# Design review: a nanobody against a Thalassolituus glycoside hydrolase

The starting design was a 119-residue nanobody, modelled against a family 16 glycoside hydrolase from Thalassolituus sp.

Target sequence: MQYQPGRRRDAINHPNSVEVVDGRLIITTSSQGGETPTTGMIRTKKEFLYGYFETKVRFQKHQGHWSAMWLQSSIINQFLTPTQGGVEFDIFEYRANQPDIIQTALHWGGYGDNHQIQKQLSEISNNTENPWYIIGGLWTEAGWKVYINGNKYAEFDHPVSSQFQYIVLSLEVSKWAGEIPKNQFQDSVEFDYIRVYGEFK

Starting nanobody: EVQLVESGGGLVQPGGSLRLSCAASGFIVINKDMSWVRQAPGKGLEWVSYIEGGDGITNYADSVKGRFTISRDNSKNTLYLQMNSLRAEDTASYYCARDRYYGDNYDVWGQGTLVTVSS

Computed backbone of the complex, before any changes:
Amino acid sequence: MQYQPGRRRDAINHPNSVEVVDGRLIITTSSQGGETPTTGMIRTKKEFLYGYFETKVRFQKHQGHWSAMWLQSSIINQFLTPTQGGVEFDIFEYRANQPDIIQTALHWGGYGDNHQIQKQLSEISNNTENPWYIIGGLWTEAGWKVYINGNKYAEFDHPVSSQFQYIVLSLEVSKWAGEIPKNQFQDSVEFDYIRVYGEFK
Amino acid sequence: EVQLVESGGGLVQPGGSLRLSCAASGFIVINKDMSWVRQAPGKGLEWVSYIEGGDGITNYADSVKGRFTISRDNSKNTLYLQMNSLRAEDTASYYCARDRYYGDNYDVWGQGTLVTVSS
């Protein structure tokens, strides 16, 4: 399902930037030079309360954009408290201008003047022989954990959301991920699978 | 009241150096993402450099990489831009700005300081 179509940050979200090829979900950032890039952002229709959210992902190769899998609350801007408004849980954020680092982050309190953020950086090995990472986010009443290739890399014991939240997959453009080349540019993130484990109603 | 005030601009010869300062009030600089942005005469805004709140990860536009260094000093609540090996094309008004998260939009701007690189 398309999420936030149109202008977002330094790009335009477009449905043609997201495709399924041979059972893999591919999000592509494209630019013809001198114009605003196009990229993609999608969400699940189903929402979840707690669980383990896992993906097998091949990261994009070039700076200028970042890939992410994250959980969002539809009411995050309505409440300052994380239990009432939910917590954006960025299970991973990867940008190729920092190729040895994956970021995990929590956001709450809306995105205005009361916005709060807590983040952790995880160092990852250069894996030229196997470009795929298995990354999982655990969400429980006790907090949040992130695993990369089976090893725990991040942990937060607060704040905790008790709101139903949905999964977002994105490839976004901003200076945070470095400058996009001025000429033609095309680069993609690939998701082999998204799996959710745990009891759901 | 949130404010950013730049200083340190001036006239410099090609190959020279300048250090720009951006004094902040109303928030703590090291807790926020911060940028330097420039505008050459008659041109649009051009992003120059970015430093992340907290961890201090830095990024630079390709046109300045290797020549400019962004930094901050928590004790003075000040953002800096060290500019070395200046070229005529670096002539611009330089602004510091507080970034929204992930470099999306700048929500606080300084008034700017003029840098002129001329022989």

Numbering runs sequentially along each chain, not by an antibody scheme. In the binder's CDR2, Glu52 formed salt bridges with target Arg95 and Lys119, while binder Tyr50, Glu52 and Asn59 gathered around target Trp176. In CDR3, Tyr102 reached among target Trp66, Asp90, Glu93 and His107, and binder Asp104 paired with target Arg9. Framework Trp47 rested against target Lys175 and Glu179.

All structures and outcomes here were computed, not measured in an assay. Each round applied its swaps to the incumbent, the best binder so far, and only improvements were kept.

## Round 1

Y101L, Y102I and Y106L sharply weakened predicted binding. The variant could not be placed reliably. Isoleucine cannot reproduce the hydrogen bonds from binder Tyr102 to target Asp90, Glu93 and His107, a plausible cost, though not an isolated one.

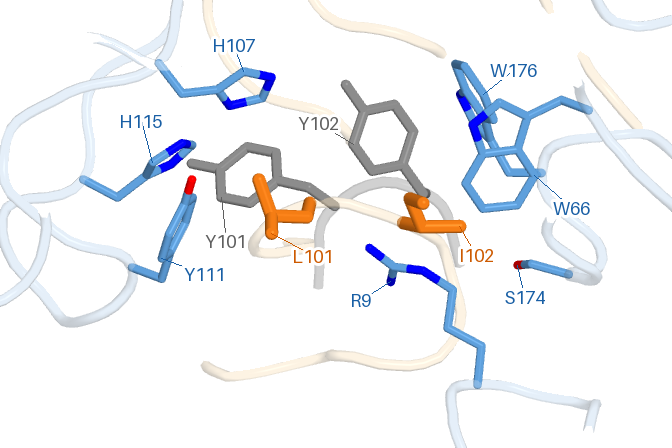
Y102I and Y101L (old side chains gray, new orange) near target Arg9, Trp66 and His107 (blue). Dashes in these pictures mark polar contacts in a single prediction; the discussion ignores those that don't recur across predictions.

## Round 2

The short version for G53N and D55F: likely worse binding. Binder Asn53 hydrogen-bonded to target Lys119 and the new phenyl ring spread across target Lys119 to Leu121. Elsewhere, binder Asp62 lost its backbone hydrogen bond to target Glu179, and binder Asp107 approached the like-charged target Asp113, possibly outweighing the added packing.

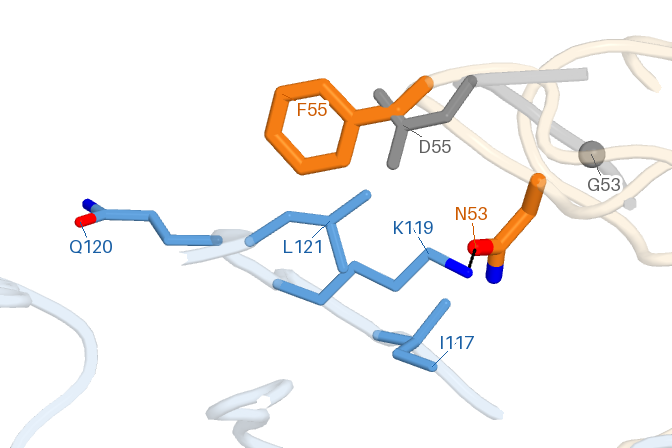
D55F and G53N beside target Ile117, Lys119, Gln120 and Leu121.

## Round 3

Computationally, the binder carrying E52L, G53L and D104E bound far less favorably than the incumbent. No dependable pose emerged. Leucine cannot supply the charge that binder Glu52 offered target Arg95 and Lys119, although the other swaps may also have hurt.

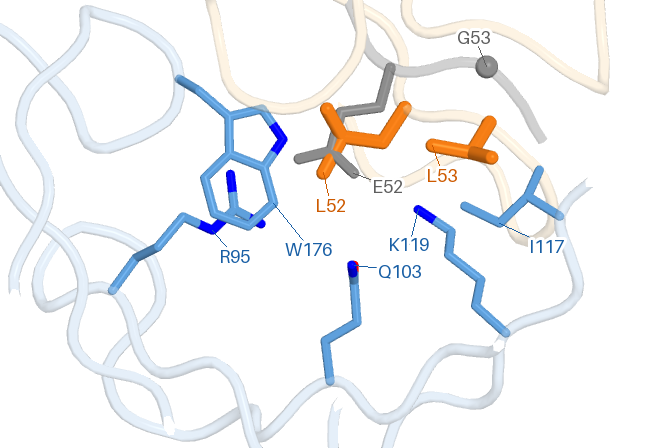
E52L and G53L near target Arg95, Lys119 and Trp176.

## Round 4

Y102M and Y106R greatly weakened modelled binding. The binder's placement became uncertain. As in round 1, binder position 102 lost its hydroxyl, suggesting that its acidic neighbors on the target favor a polar partner, but position 106 changed both times too.

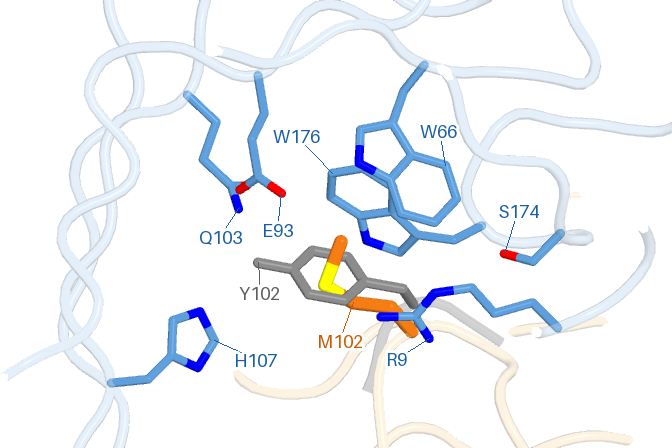
Y102M among target Trp66, Glu93, His107 and Trp176.

## Round 5

For K32Y, the verdict was likely worse binding. Binder Lys32, in CDR1, had no consistent target contact, and the variant lacked a trustworthy pose, so the contacts did not explain the loss.

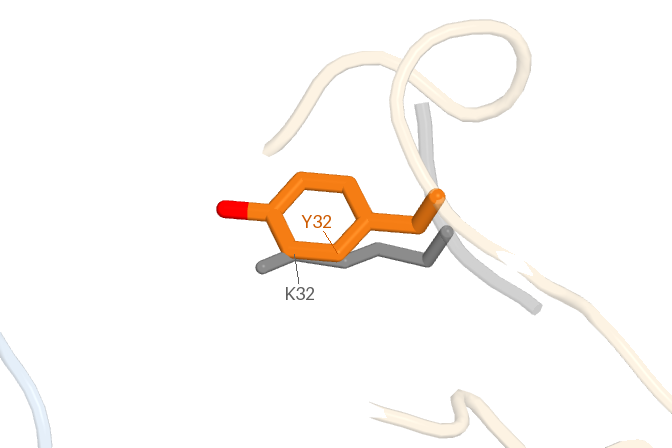
K32Y, with no target residue close enough to be drawn.

## Round 6

With Y50L, D55F and Y102K, computed binding was more favorable than the incumbent's, and all three were kept. Binder Lys102 traded tyrosine's side-chain hydrogen bonds for a salt bridge to target Glu93, still lying against target Trp66 and Trp176. A long chain with a positive tip plausibly suits this aromatic, acidic site. Binder Phe55 covered target Lys119 to Leu121, while binder Leu50 lost touch with target Trp176. No swap could be credited alone.

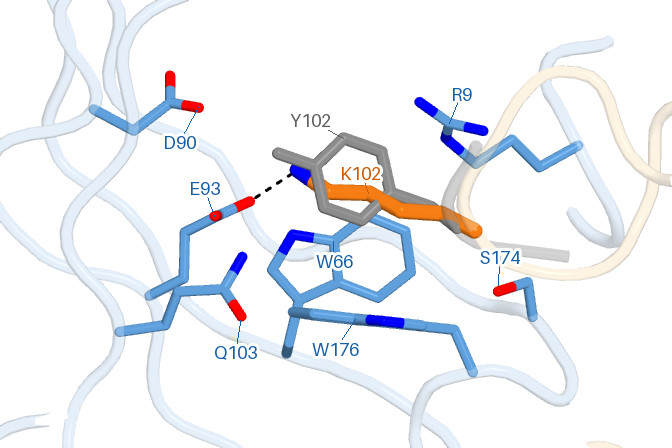
Y102K among target Trp66, Asp90, Glu93 and Trp176.

## Round 7

L50Q, I57Q and D104Q severely weakened predicted binding. No pose was convincing. Binder Ile57 had leaned on target Gln98, and binder Asp104 had paired with target Arg9; giving up either the nonpolar surface or the charge might have mattered.

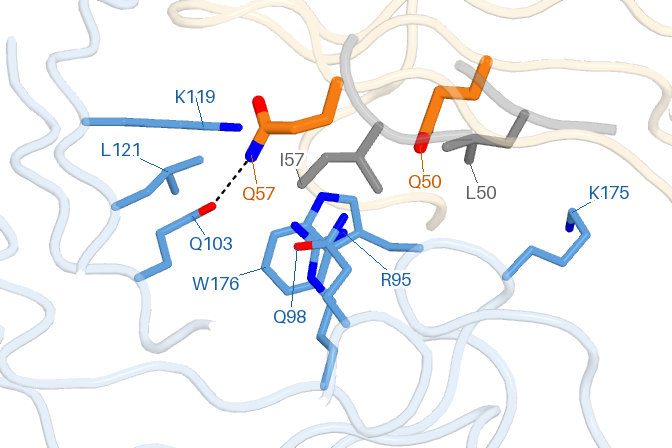
I57Q and L50Q near target Gln98, Leu121 and Trp176.

## Round 8

The short version for F55P: likely much worse binding. The complex could not be modelled with confidence. Proline removed the ring covering target Lys119 to Leu121, and its constrained backbone may also have distorted CDR2.

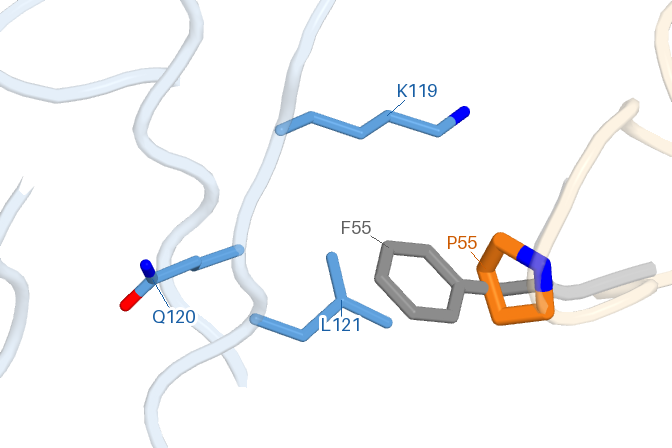
F55P beside target Lys119, Gln120 and Leu121.

## Round 9

Computationally, the binder carrying Y101E, K102Y and G103P bound much less favorably than the incumbent. Its position was unresolved. Restoring tyrosine removed the charge facing target Glu93, but the starting design had tolerated that residue, so the flanking glutamate and proline were also suspects.

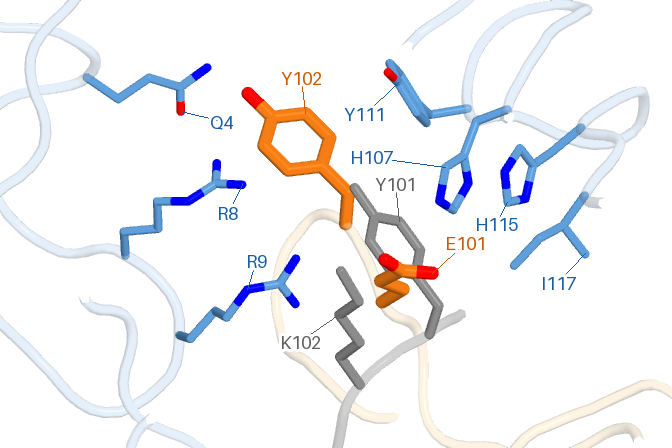
K102Y and Y101E, laid onto the earlier design's pose, near target Arg9, His107 and Tyr111.

## Round 10

R100H left predicted binding essentially unchanged and was not kept. Binder Arg100 had hydrogen-bonded to the backbone of target Tyr111, which histidine only grazed. That bond apparently contributed little.

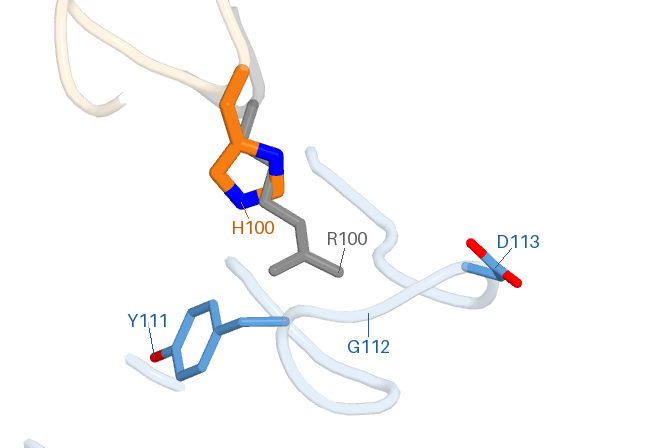
R100H beside target Tyr111, Gly112 and Asp113.

## Round 11

For D104E, the verdict was likely no change, so aspartate stayed. The longer side chain gave up the salt bridge to target Arg9 and merely brushed it, suggesting that this pairing was dispensable.

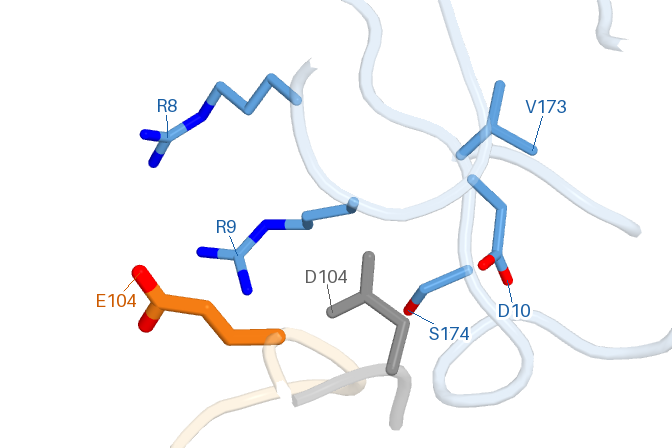
D104E near target Arg9, Asp10 and Ser174.

## Round 12

The binder carrying T58A and Y101L was predicted to bind more favorably than the incumbent and replaced it. Binder Leu101 kept tyrosine's contacts with target Arg9 and His107 and added His115, while binder Lys102 gained a salt bridge to target Asp90. Binder position 58 skimmed target Gln98 before and after. Better seating of CDR3 was a plausible explanation, though neither swap was tested alone.

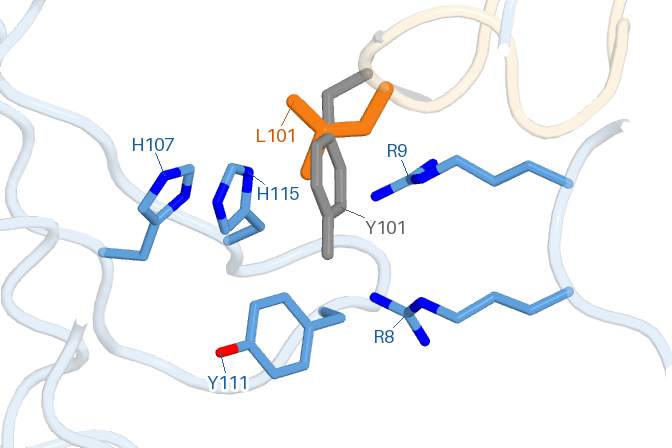
Y101L near target Arg9, His107, Tyr111 and His115.

## Round 13

G53N, G54F and F55Y strengthened predicted binding and were carried forward. Binder Phe54 settled against target Ile117 and Lys119, where glycine had made no lasting contact. Binder Tyr55 kept the ring packing and added a hydrogen bond to the backbone of target Lys119, a residue also bonded by binder Asn53. Fuller coverage of this strand probably helped, but the credit was shared; G53N had also appeared in the losing pair of round 2.

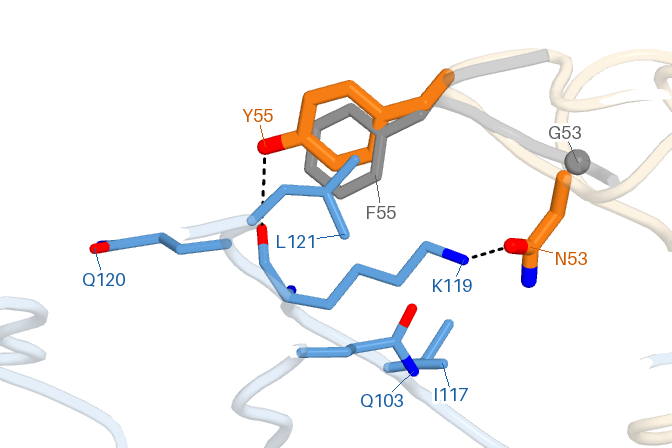
F55Y and G53N along target Ile117, Lys119, Gln120 and Leu121.

## Round 14

The short version for N53K, G103T and D104W: likely far worse binding. No reliable arrangement was found. Binder Lys53 may have repelled target Lys119, and the bulkier CDR3 residues may have crowded the area around target Arg9.

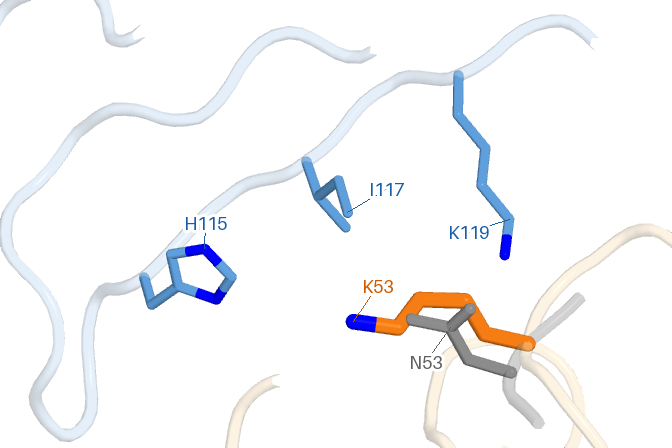
N53K near target His115, Ile117 and Lys119.

## Round 15

Computationally, the binder carrying G103S bound more favorably than the incumbent and took its place. Serine, like glycine, only brushed target Arg9, Asp10 and Ser174, so the benefit was probably indirect. Binder Asp104 gained packing against target Ser174 and Asp10, despite the latter's like charge, and binder Lys102 no longer held its charge near target Arg9.

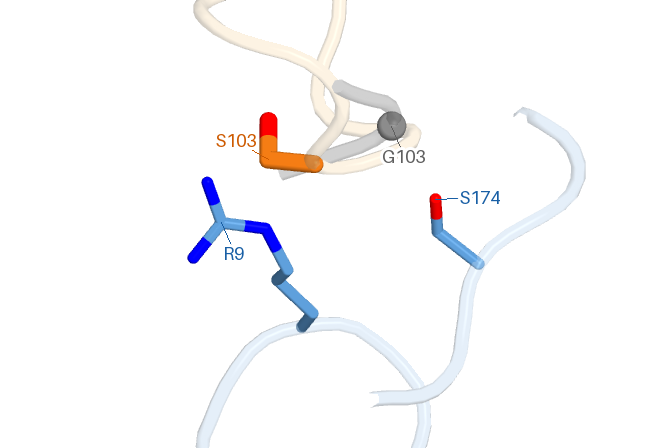
G103S beside target Arg9 and Ser174.

## Round 16

Y55F, N59T and L101P greatly weakened predicted binding. Binder Phe55 lost the hydrogen bond to target Lys119, and binder Thr59 lost those to target Asn97 and the backbone of Lys175 and Trp176. Binder Pro101 left target Tyr111 and His115 for the Trp176 loop, suggesting a displaced CDR3. Any of these could have contributed.

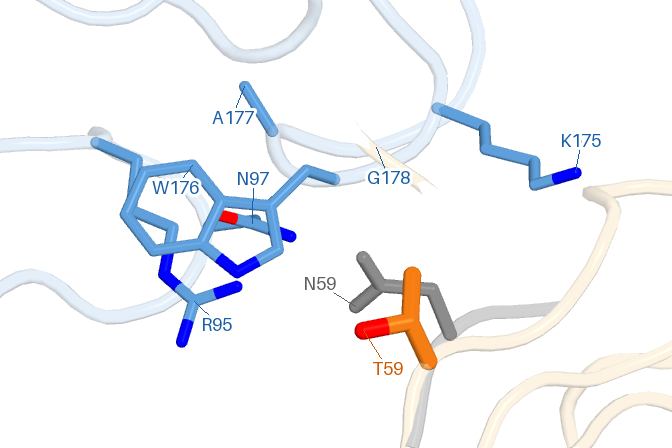
N59T near target Asn97, Lys175 and Trp176.

## Round 17

For Y55D and L101Y, the verdict was likely much worse binding. Both restored starting residues. Binder Asp55 gained a salt bridge to target Lys119 but covered less of the strand, and binder Phe54 slipped off target Ile117. Binder Tyr101 hydrogen-bonded to target Gln103 but lost its backbone bond to target Arg9. The new contacts apparently did not repay the losses.

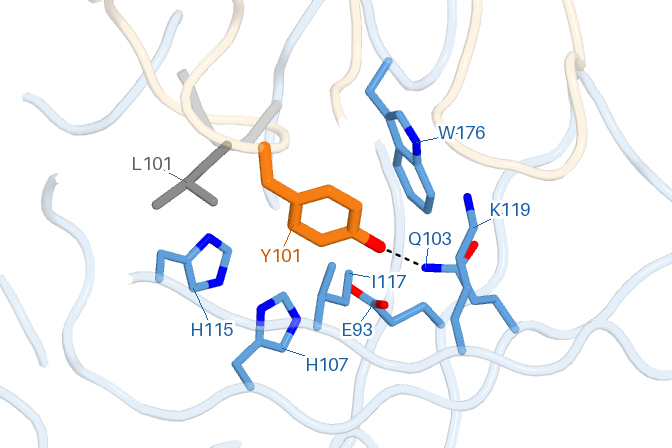
L101Y among target Gln103, His107, His115 and Ile117.

## Round 18

With D33G, L50F and S103F, computed binding was far less favorable than the incumbent's. Binder Phe103 reached target His107, Tyr111 and His115, and new salt bridges appeared. However, binder Asn59 lost its bonds to the target backbone, and binder Leu101 its bond to target Arg9. The larger rings may have shifted the loops, though an effect of binder Gly33 could not be excluded.

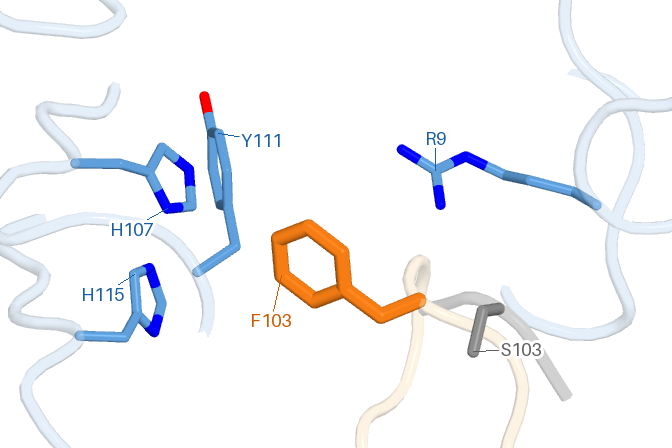
S103F near target Arg9, His107, Tyr111 and His115.

## The final design

The best design came from round 15 and carried Y50L, G53N, G54F, D55Y, T58A, Y101L, Y102K and G103S. Its predicted binding was far better than the start's, with a confidently modelled interface.

Final nanobody: EVQLVESGGGLVQPGGSLRLSCAASGFIVINKDMSWVRQAPGKGLEWVSLIENFYGIANYADSVKGRFTISRDNSKNTLYLQMNSLRAEDTASYYCARDRLKSDNYDVWGQGTLVTVSS

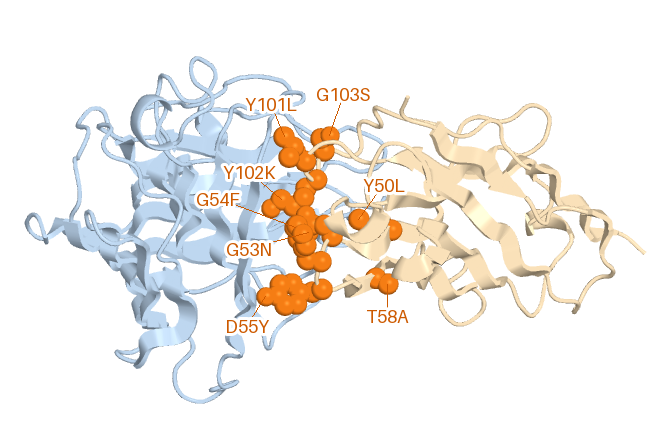
The whole final complex, with the target pale blue, the binder pale orange and side chains that differ from the start as orange spheres.

## What this target wants

In CDR2, the predictions favored aromatics at binder positions 54 and 55 over the target strand from Ile117 to Leu121, accompanied by neutral Asn53 on the binder. Every improved design retained acidic Glu52 facing target Arg95 and Lys119, and Asn59 for hydrogen bonding to target Asn97 and the Trp176 loop. Binder Trp47 and Leu50 supplied nonpolar surface against target Lys175.

In CDR3, they favored leucine at 101 against target Tyr111 and His115, lysine at 102 reaching past target tryptophans to Glu93, and small serine at 103, the only gain isolated by a single swap. Binder Asp104 ended up paired with target Lys175.

The predictions disfavored proline at binder position 55 and tyrosine at 32. Combined swaps argued, less directly, against nonpolar residues at 52 or 102, lysine at 53, aspartate at 55, threonine at 59, bulk at 103 and proline in CDR3. New salt bridges were no guarantee of better predicted binding when existing packing or backbone hydrogen bonds were lost.